User: The target is a PaaI family thioesterase from Alphaproteobacteria: MAFVQCPADFDGGPEVAHGGWIAGVFDDVLGRFLTHRGVKSVTATLSVSFLMPVPVARPLVLRTRVLSREGRRITMAGALRLEDEHQDRATAEGVWVERRPDHFERHRAQMSADRPDTP

The starting nanobody, numbered sequentially along its chain, is: QVQLVETGGGLVQAGGSLRLSCAASGRSIRNYLMAWFRQAPGTEREFVALINVDGSPSYADSVKGRFVISRDNDKNMAYLQMNSLKSEDTAIYYCGAFLVYNLGSYDSEFGRDYWGQGTQVTVSS

In silico complex, binder last:
Amino acid sequence: MAFVQCPADFDGGPEVAHGGWIAGVFDDVLGRFLTHRGVKSVTATLSVSFLMPVPVARPLVLRTRVLSREGRRITMAGALRLEDEHQDRATAEGVWVERRPDHFERHRAQMSADRPDTP
Amino acid sequence: QVQLVETGGGLVQAGGSLRLSCAASGRSIRNYLMAWFRQAPGTEREFVALINVDGSPSYADSVKGRFVISRDNDKNMAYLQMNSLKSEDTAIYYCGAFLVYNLGSYDSEFGRDYWGQGTQVTVSS
Repeated sequence: MAFVQCPADFDGGPEVAHGGWIAGVFDDVLGRFLTHRGVKSVTATLSVSFLMPVPVARPLVLRTRVLSREGRRITMAGALRLEDEHQDRATAEGVWVERRPDHFERHRAQMSADRPDTP
Repeated sequence: QVQLVETGGGLVQAGGSLRLSCAASGRSIRNYLMAWFRQAPGTEREFVALINVDGSPSYADSVKGRFVISRDNDKNMAYLQMNSLKSEDTAIYYCGAFLVYNLGSYDSEFGRDYWGQGTQVTVSS
């Protein structure tokens, strides 16, 4: 999980986080989840549901989950809420595609451990 | 790298009080959100309280009005004052330190969470 916070001036209404910030934080945090596990990827799709107002200037919990993996396609979900709440204020689902190293990187990276999330 | 050590746990009667301390080393906690989580046997680790970098606290509904979180950045400490303890407060309490993400941050420590080893709190009825 990660803690995220929207700046007070990145609002989409009085004291409410801009939808662009919400979508951006989902894209970045879900992508970093893969990067921290040694998976280089690019976002193919991202769908965000705005369920309840998200406050600015407060810490929020973003939880991540891998839904499935089919070859290089990794489907992930995210949920954003206040830490003391059970209801999600926003959710996301998306597909990340693992980047293949180019030909040079494959030769040099023969000893590299840049592997997908399965051994 | 942040290292965290919890102290102040123990056995206490229902209705009693305990004060937990979280000593940090390696880095200053001034830029970290500090939080307490707890875990009873056979359960998932649950949120108890947090204190943000600006000193703003937040609490789980189950502890509101009974627990008080605080921080002392100069001493590199976080604290949890637990009052009016109940048997359901029995758990291992963990201190955590989190670098709060902001969109566009390039800090390499973002997404890393640091945890202490935990301290046992046992509330007897």

All structures and binding outcomes here come from computation, not measurement.

How would you characterise the impact of lysine in place of the binder's Phe98 on the bound state?

Expert: It is predicted to be strongly destabilised. Phe98, in CDR3, rests against target Met1 and Phe3, and with lysine no reliable pose emerges. Losing the aromatic ring from this nonpolar patch is the likely cause. The starting design remains the template.

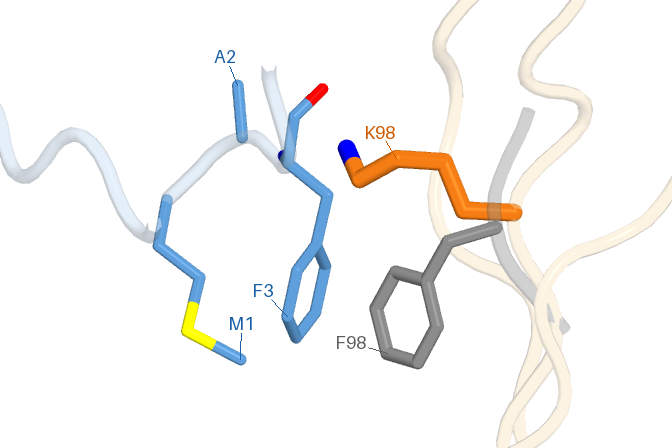
Lysine (new, orange) in place of Phe98 (old, gray), laid onto the template's pose, with target Met1, Ala2 and Phe3 in blue. Only one of the repeated predictions is pictured each time, with dashes for its possible hydrogen bonds; some don't hold up in repeat predictions, and the text doesn't count them.

User: Tell me whether arginine in place of Asn102 leaves binding better or worse than the template's.

Expert: Neither; predicted binding is about equal, so the template stays. The CDR3 asparagine lies against target Pro7, while arginine finds no lasting partner. Gains and losses elsewhere may offset each other.

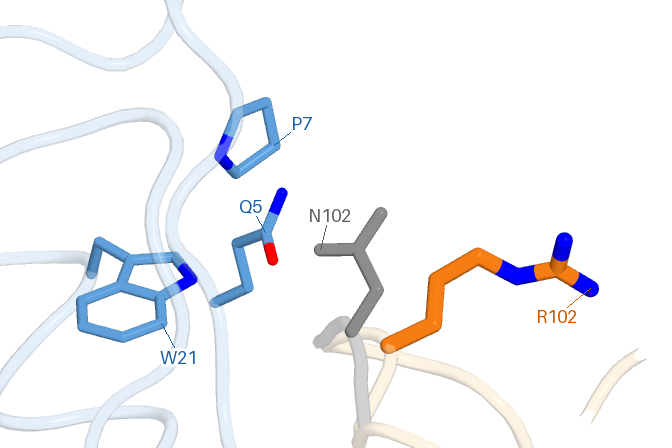
Arginine in place of Asn102, with target Gln5, Pro7 and Trp21.

User: Does proline in place of Leu103 enhance binding?

Expert: No, modelled binding is essentially unaltered, and leucine stays. Leucine meets target Trp21 and Gly24, whereas proline takes over Pro7 from the binder's Asn102. Binder Tyr101 also loses its backbone hydrogen bond to target Gln5, so this stretch of CDR3 seems to tolerate rearrangement.

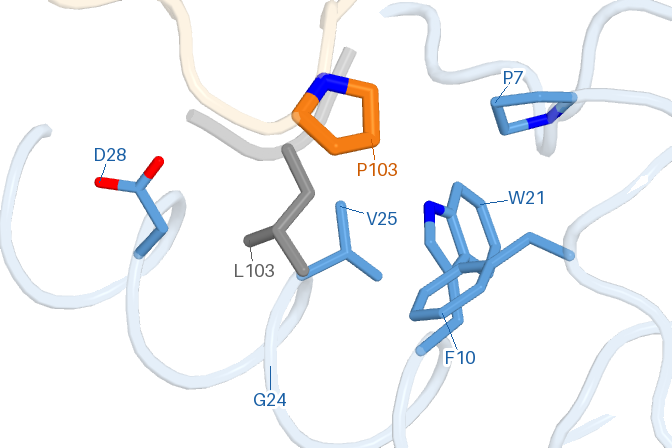
Proline in place of Leu103, with target Pro7, Trp21 and Gly24.

User: Explain briefly how leucine in place of Phe98 changes binding.

Expert: It severely erodes predicted binding and is dropped. The ring's packing against target Met1 and Phe3 gives way to an uncertain pose. Leucine is nonpolar too, which suggests that the ring's size or flat shape matters.

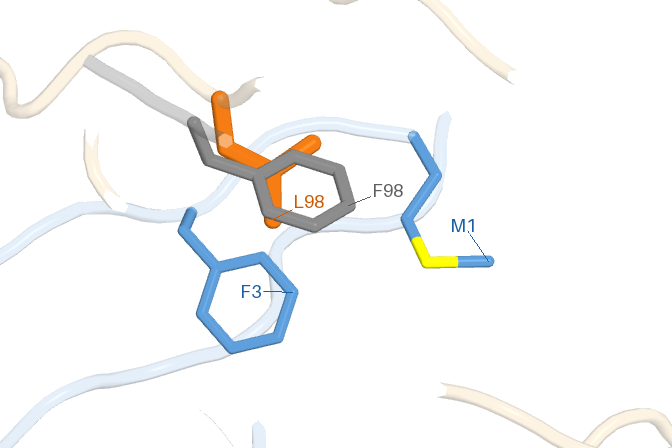
Leucine in place of Phe98, with target Met1 and Phe3.

User: How does leucine in place of Phe110 affect the bound state?

Expert: It is predicted to be about as stable, and the template stands. In CDR3, phenylalanine covers target Val29 and Arg32. Leucine keeps Arg32, loses Val29 and adds a backbone hydrogen bond to His36, so a ring seems optional here.

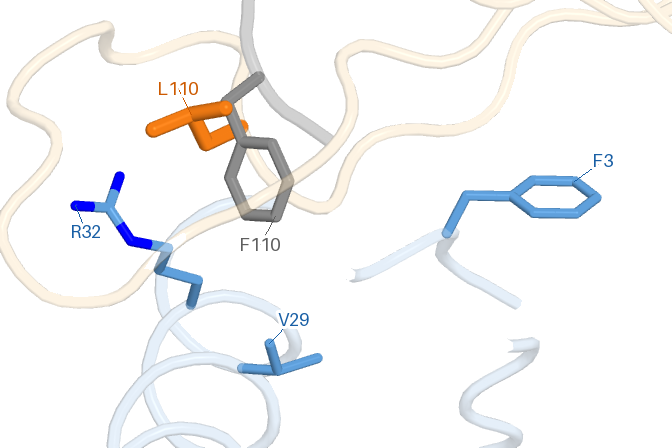
Leucine in place of Phe110, with target Phe3, Val29 and Arg32.

User: Is binding better or worse with glutamate in place of Leu33?

Expert: Far worse in the prediction, so leucine stays. This CDR1 residue nestles against target Phe3 and Pro59, and the variant has no dependable pose. Burying a carboxylate against those nonpolar rings is probably costly.

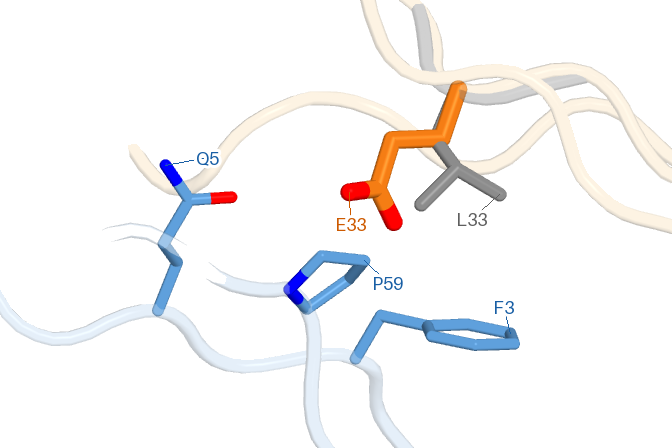
Glutamate in place of Leu33, laid onto the template's pose, with target Phe3, Gln5 and Pro59.

User: Does isoleucine in place of Pro57 enhance binding?

Expert: Yes, it enhances predicted binding, and this variant becomes the template. Neither residue makes steady contact with the target from this CDR2 position, so contacts don't explain the gain. Removing proline's backbone constraint may help the loop settle.

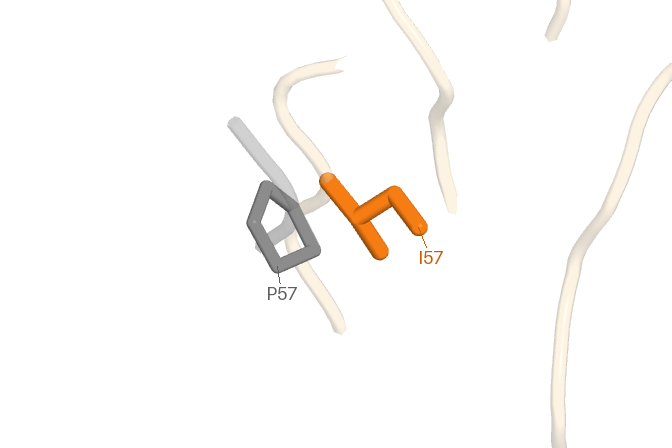
Isoleucine in place of Pro57, with no target residue near enough to draw.

User: What does phenylalanine in place of Val100 do to binding?

Expert: It sharply erodes modelled binding and is discarded. The CDR3 valine fits along target Phe3, Val4 and Gln5, but no convincing pose forms with phenylalanine. The bulkier ring may push away that strand, whose backbone pairs with the binder's Tyr101.

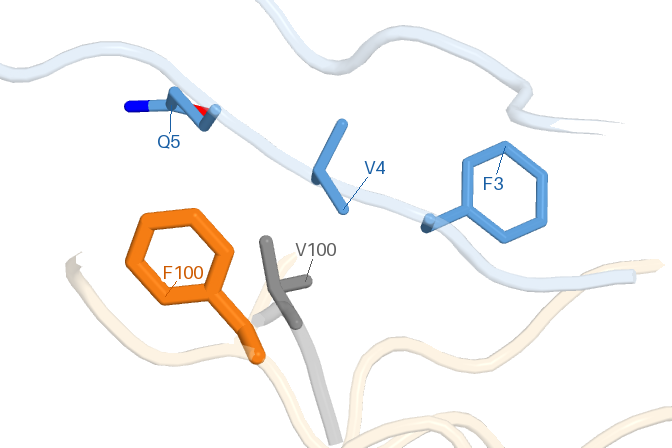
Phenylalanine in place of Val100, with target Phe3, Val4 and Gln5.

User: On the current template, what is the impact of leucine in place of Phe98 on the bound state?

Expert: It is again predicted to be greatly destabilised. Phe98 here leans on target Phe3, and leucine leaves the pose unresolved. Isoleucine at binder position 57 does not rescue the substitution, so the ring stays.

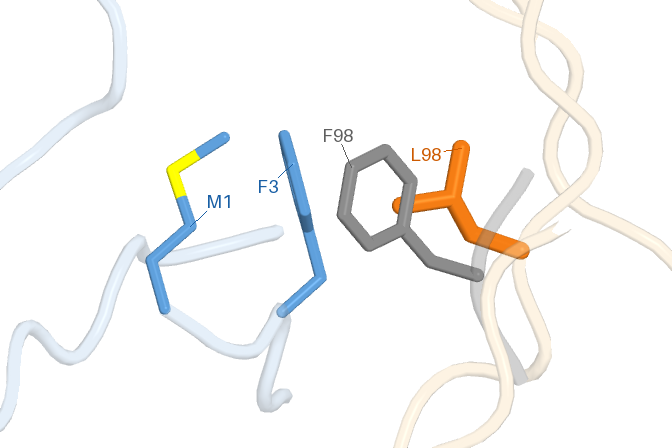
Leucine in place of Phe98, with target Met1 and Phe3.

User: Tell me whether phenylalanine in place of Tyr106 makes binding better or worse.

Expert: Neither; computed binding looks about equal, and tyrosine stays. Both rings only graze target Arg32 from CDR3, so the hydroxyl appears to add little.

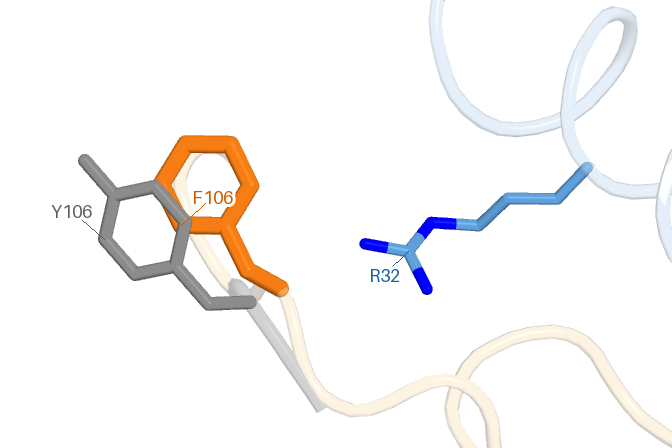
Phenylalanine in place of Tyr106, with target Arg32.

User: Does tyrosine in place of Ser58 enhance binding?

Expert: Yes, predicted binding improves, making this the new template. The CDR2 serine hydrogen-bonds to target Glu83, while tyrosine lies against target Arg58 and Pro59. Aromatic rings pack well on arginine and proline, and that broader contact plausibly outweighs the lost bond.

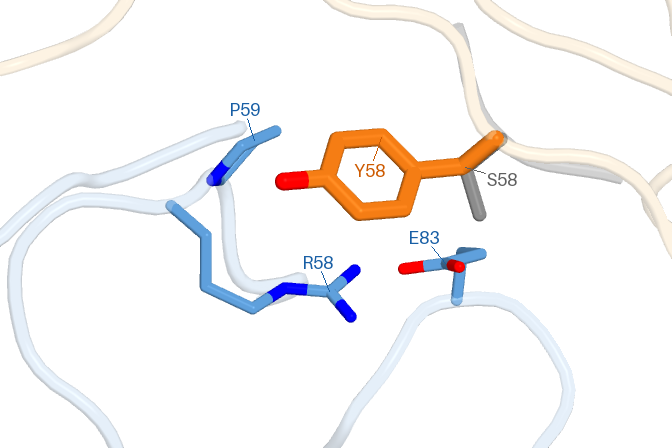
Tyrosine in place of Ser58, with target Arg58, Pro59 and Glu83.

User: Explain how aspartate in place of Phe110 changes binding.

Expert: It leaves predicted binding roughly as is and is not kept. In this template, Phe110's backbone hydrogen-bonds to target His36, whereas aspartate holds no steady contact. Binder Asp107 also releases target Arg32, and binder Arg112 releases His36, suggesting that these contacts contribute little.

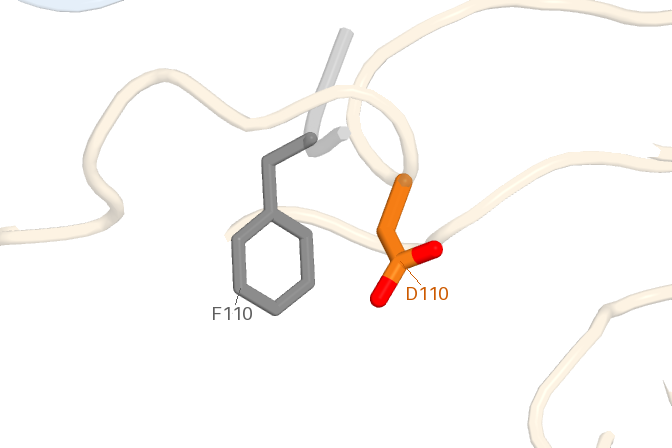
Aspartate in place of Phe110, with the old binder laid onto the new pose and no target residue near enough to draw.

User: How would you characterise the effect of glycine in place of Ser108 on the bound state?

Expert: Its modelled stability hardly moves, so serine stays. The backbone hydrogen bond from this CDR3 position to target His36 disappears, and glycine has no lasting contact. Binder Phe110 settles onto target Arg32, perhaps compensating.

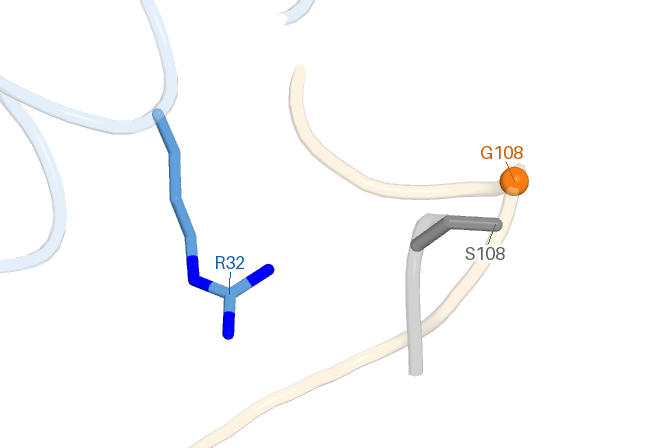
Glycine in place of Ser108, with target Arg32.

User: Does tyrosine in place of Gly111 leave binding better or worse?

Expert: Neither; the prediction is about level, and the template stands. The CDR3 glycine only brushes target Met1, Ala2 and His36. Tyrosine reaches target Ala2, Val29, Arg32, Phe33 and His36, and hydrogen-bonds to Val29's backbone. However, binder Ser108 and Phe110 lose their backbone bonds to His36, which may cancel the benefit.

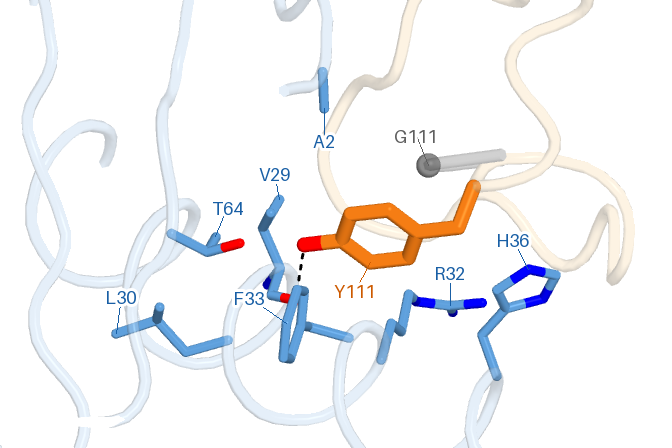
Tyrosine in place of Gly111, with target Ala2, Val29, Arg32, Phe33 and His36.

User: Does aspartate in place of Leu33 enhance binding?

Expert: No, it greatly reduces predicted binding and is dropped. Leucine's fit against target Phe3 and Pro59 is lost, with no trustworthy pose replacing it. As with glutamate, negative charge seems ill suited to this nonpolar spot.

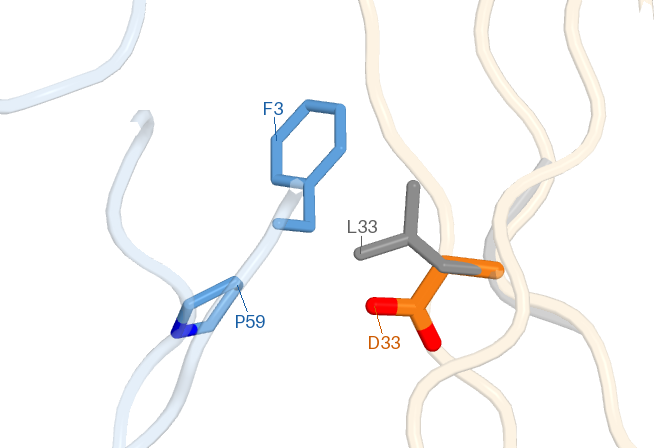
Aspartate in place of Leu33, laid onto the template's pose, with target Phe3 and Pro59.

User: Briefly, how does lysine in place of Asp113 change binding?

Expert: It erodes computed binding heavily, so aspartate stays. This CDR3 residue scarcely reaches target Met1, yet the variant has no reliable pose. So light a contact explains little, though a long, positive side chain may sit poorly by the target's amino terminus.

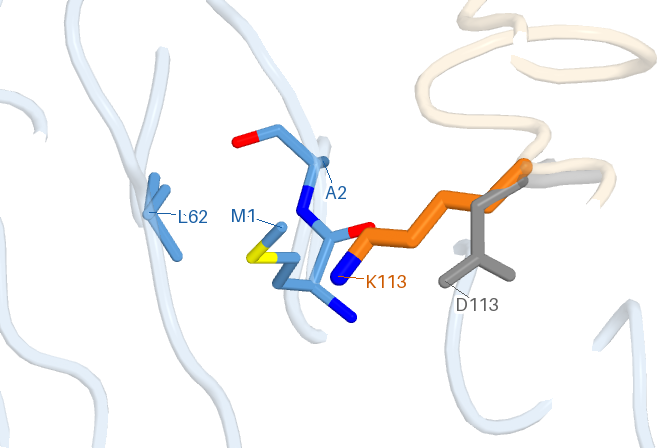
Lysine in place of Asp113, laid onto the template's pose, with target Met1, Ala2 and Leu62.

User: What impact does aspartate in place of Gly111 have on the bound state?

Expert: It is predicted to be largely unaltered, and glycine stays. Where glycine merely skims the target, aspartate packs against and hydrogen-bonds to its His36. Backbone bonds from binder Ser105 and Asp107 to target Arg32, and from binder Ser108 to His36, are lost, so this again looks like an even trade.

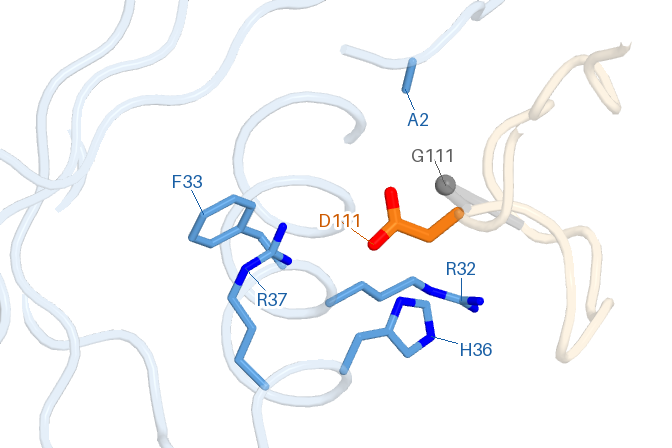
Aspartate in place of Gly111, with target Arg32, Phe33 and His36.

User: Tell me whether asparagine in place of Asp113 leaves binding better or worse.

Expert: Better, as predicted by the model, and it becomes the template. Aspartate hardly meets target Met1, while asparagine hydrogen-bonds to its backbone, although binder Ser108 loses its bond to target His36. A neutral amide can donate a hydrogen bond that a carboxylate cannot, which may explain the gain.

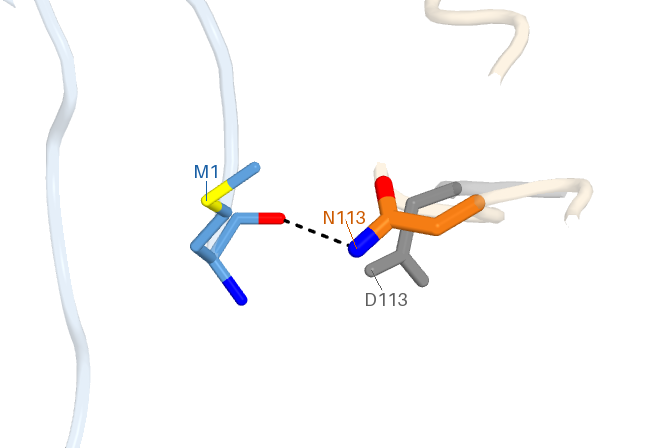
Asparagine in place of Asp113, with target Met1.

User: Which design is best overall, and what does this target want from a binder?

Expert: The best carries Ile57, Tyr58 and Asn113. It is predicted to bind far better than the start, with a confidently modelled interface: QVQLVETGGGLVQAGGSLRLSCAASGRSIRNYLMAWFRQAPGTEREFVALINVDGSIYYADSVKGRFVISRDNDKNMAYLQMNSLKSEDTAIYYCGAFLVYNLGSYDSEFGRNYWGQGTQVTVSS

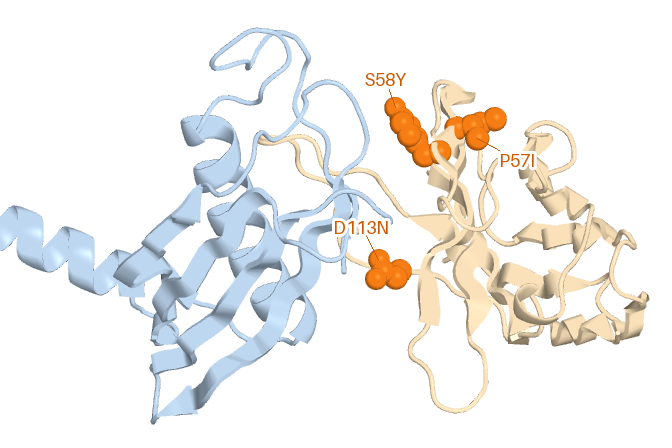
The final complex, with the target pale blue, the binder pale orange and the substituted side chains as orange spheres.

The predictions favor a close, nonpolar fit around target Phe3: nonpolar Leu33, aromatic Phe98 and compact Val100 on the binder. Binder Tyr101, never itself substituted, pairs with the backbone of target Phe3 and Gln5 and hydrogen-bonds to Asp28. Around this core, they favor an aromatic ring at binder position 58 against target Arg58 and Pro59, a small neutral amide at 113 for target Met1's backbone, and isoleucine over proline at 57.

Binder positions 102, 103, 106, 108, 110 and 111 tolerate the substitutions tried, but extra contacts around target Arg32 and His36 bring no clear predicted gain. The changes to avoid, on these predictions, are negative charge at 33, loss of the ring at 98, a bulky ring at 100 and lysine at 113.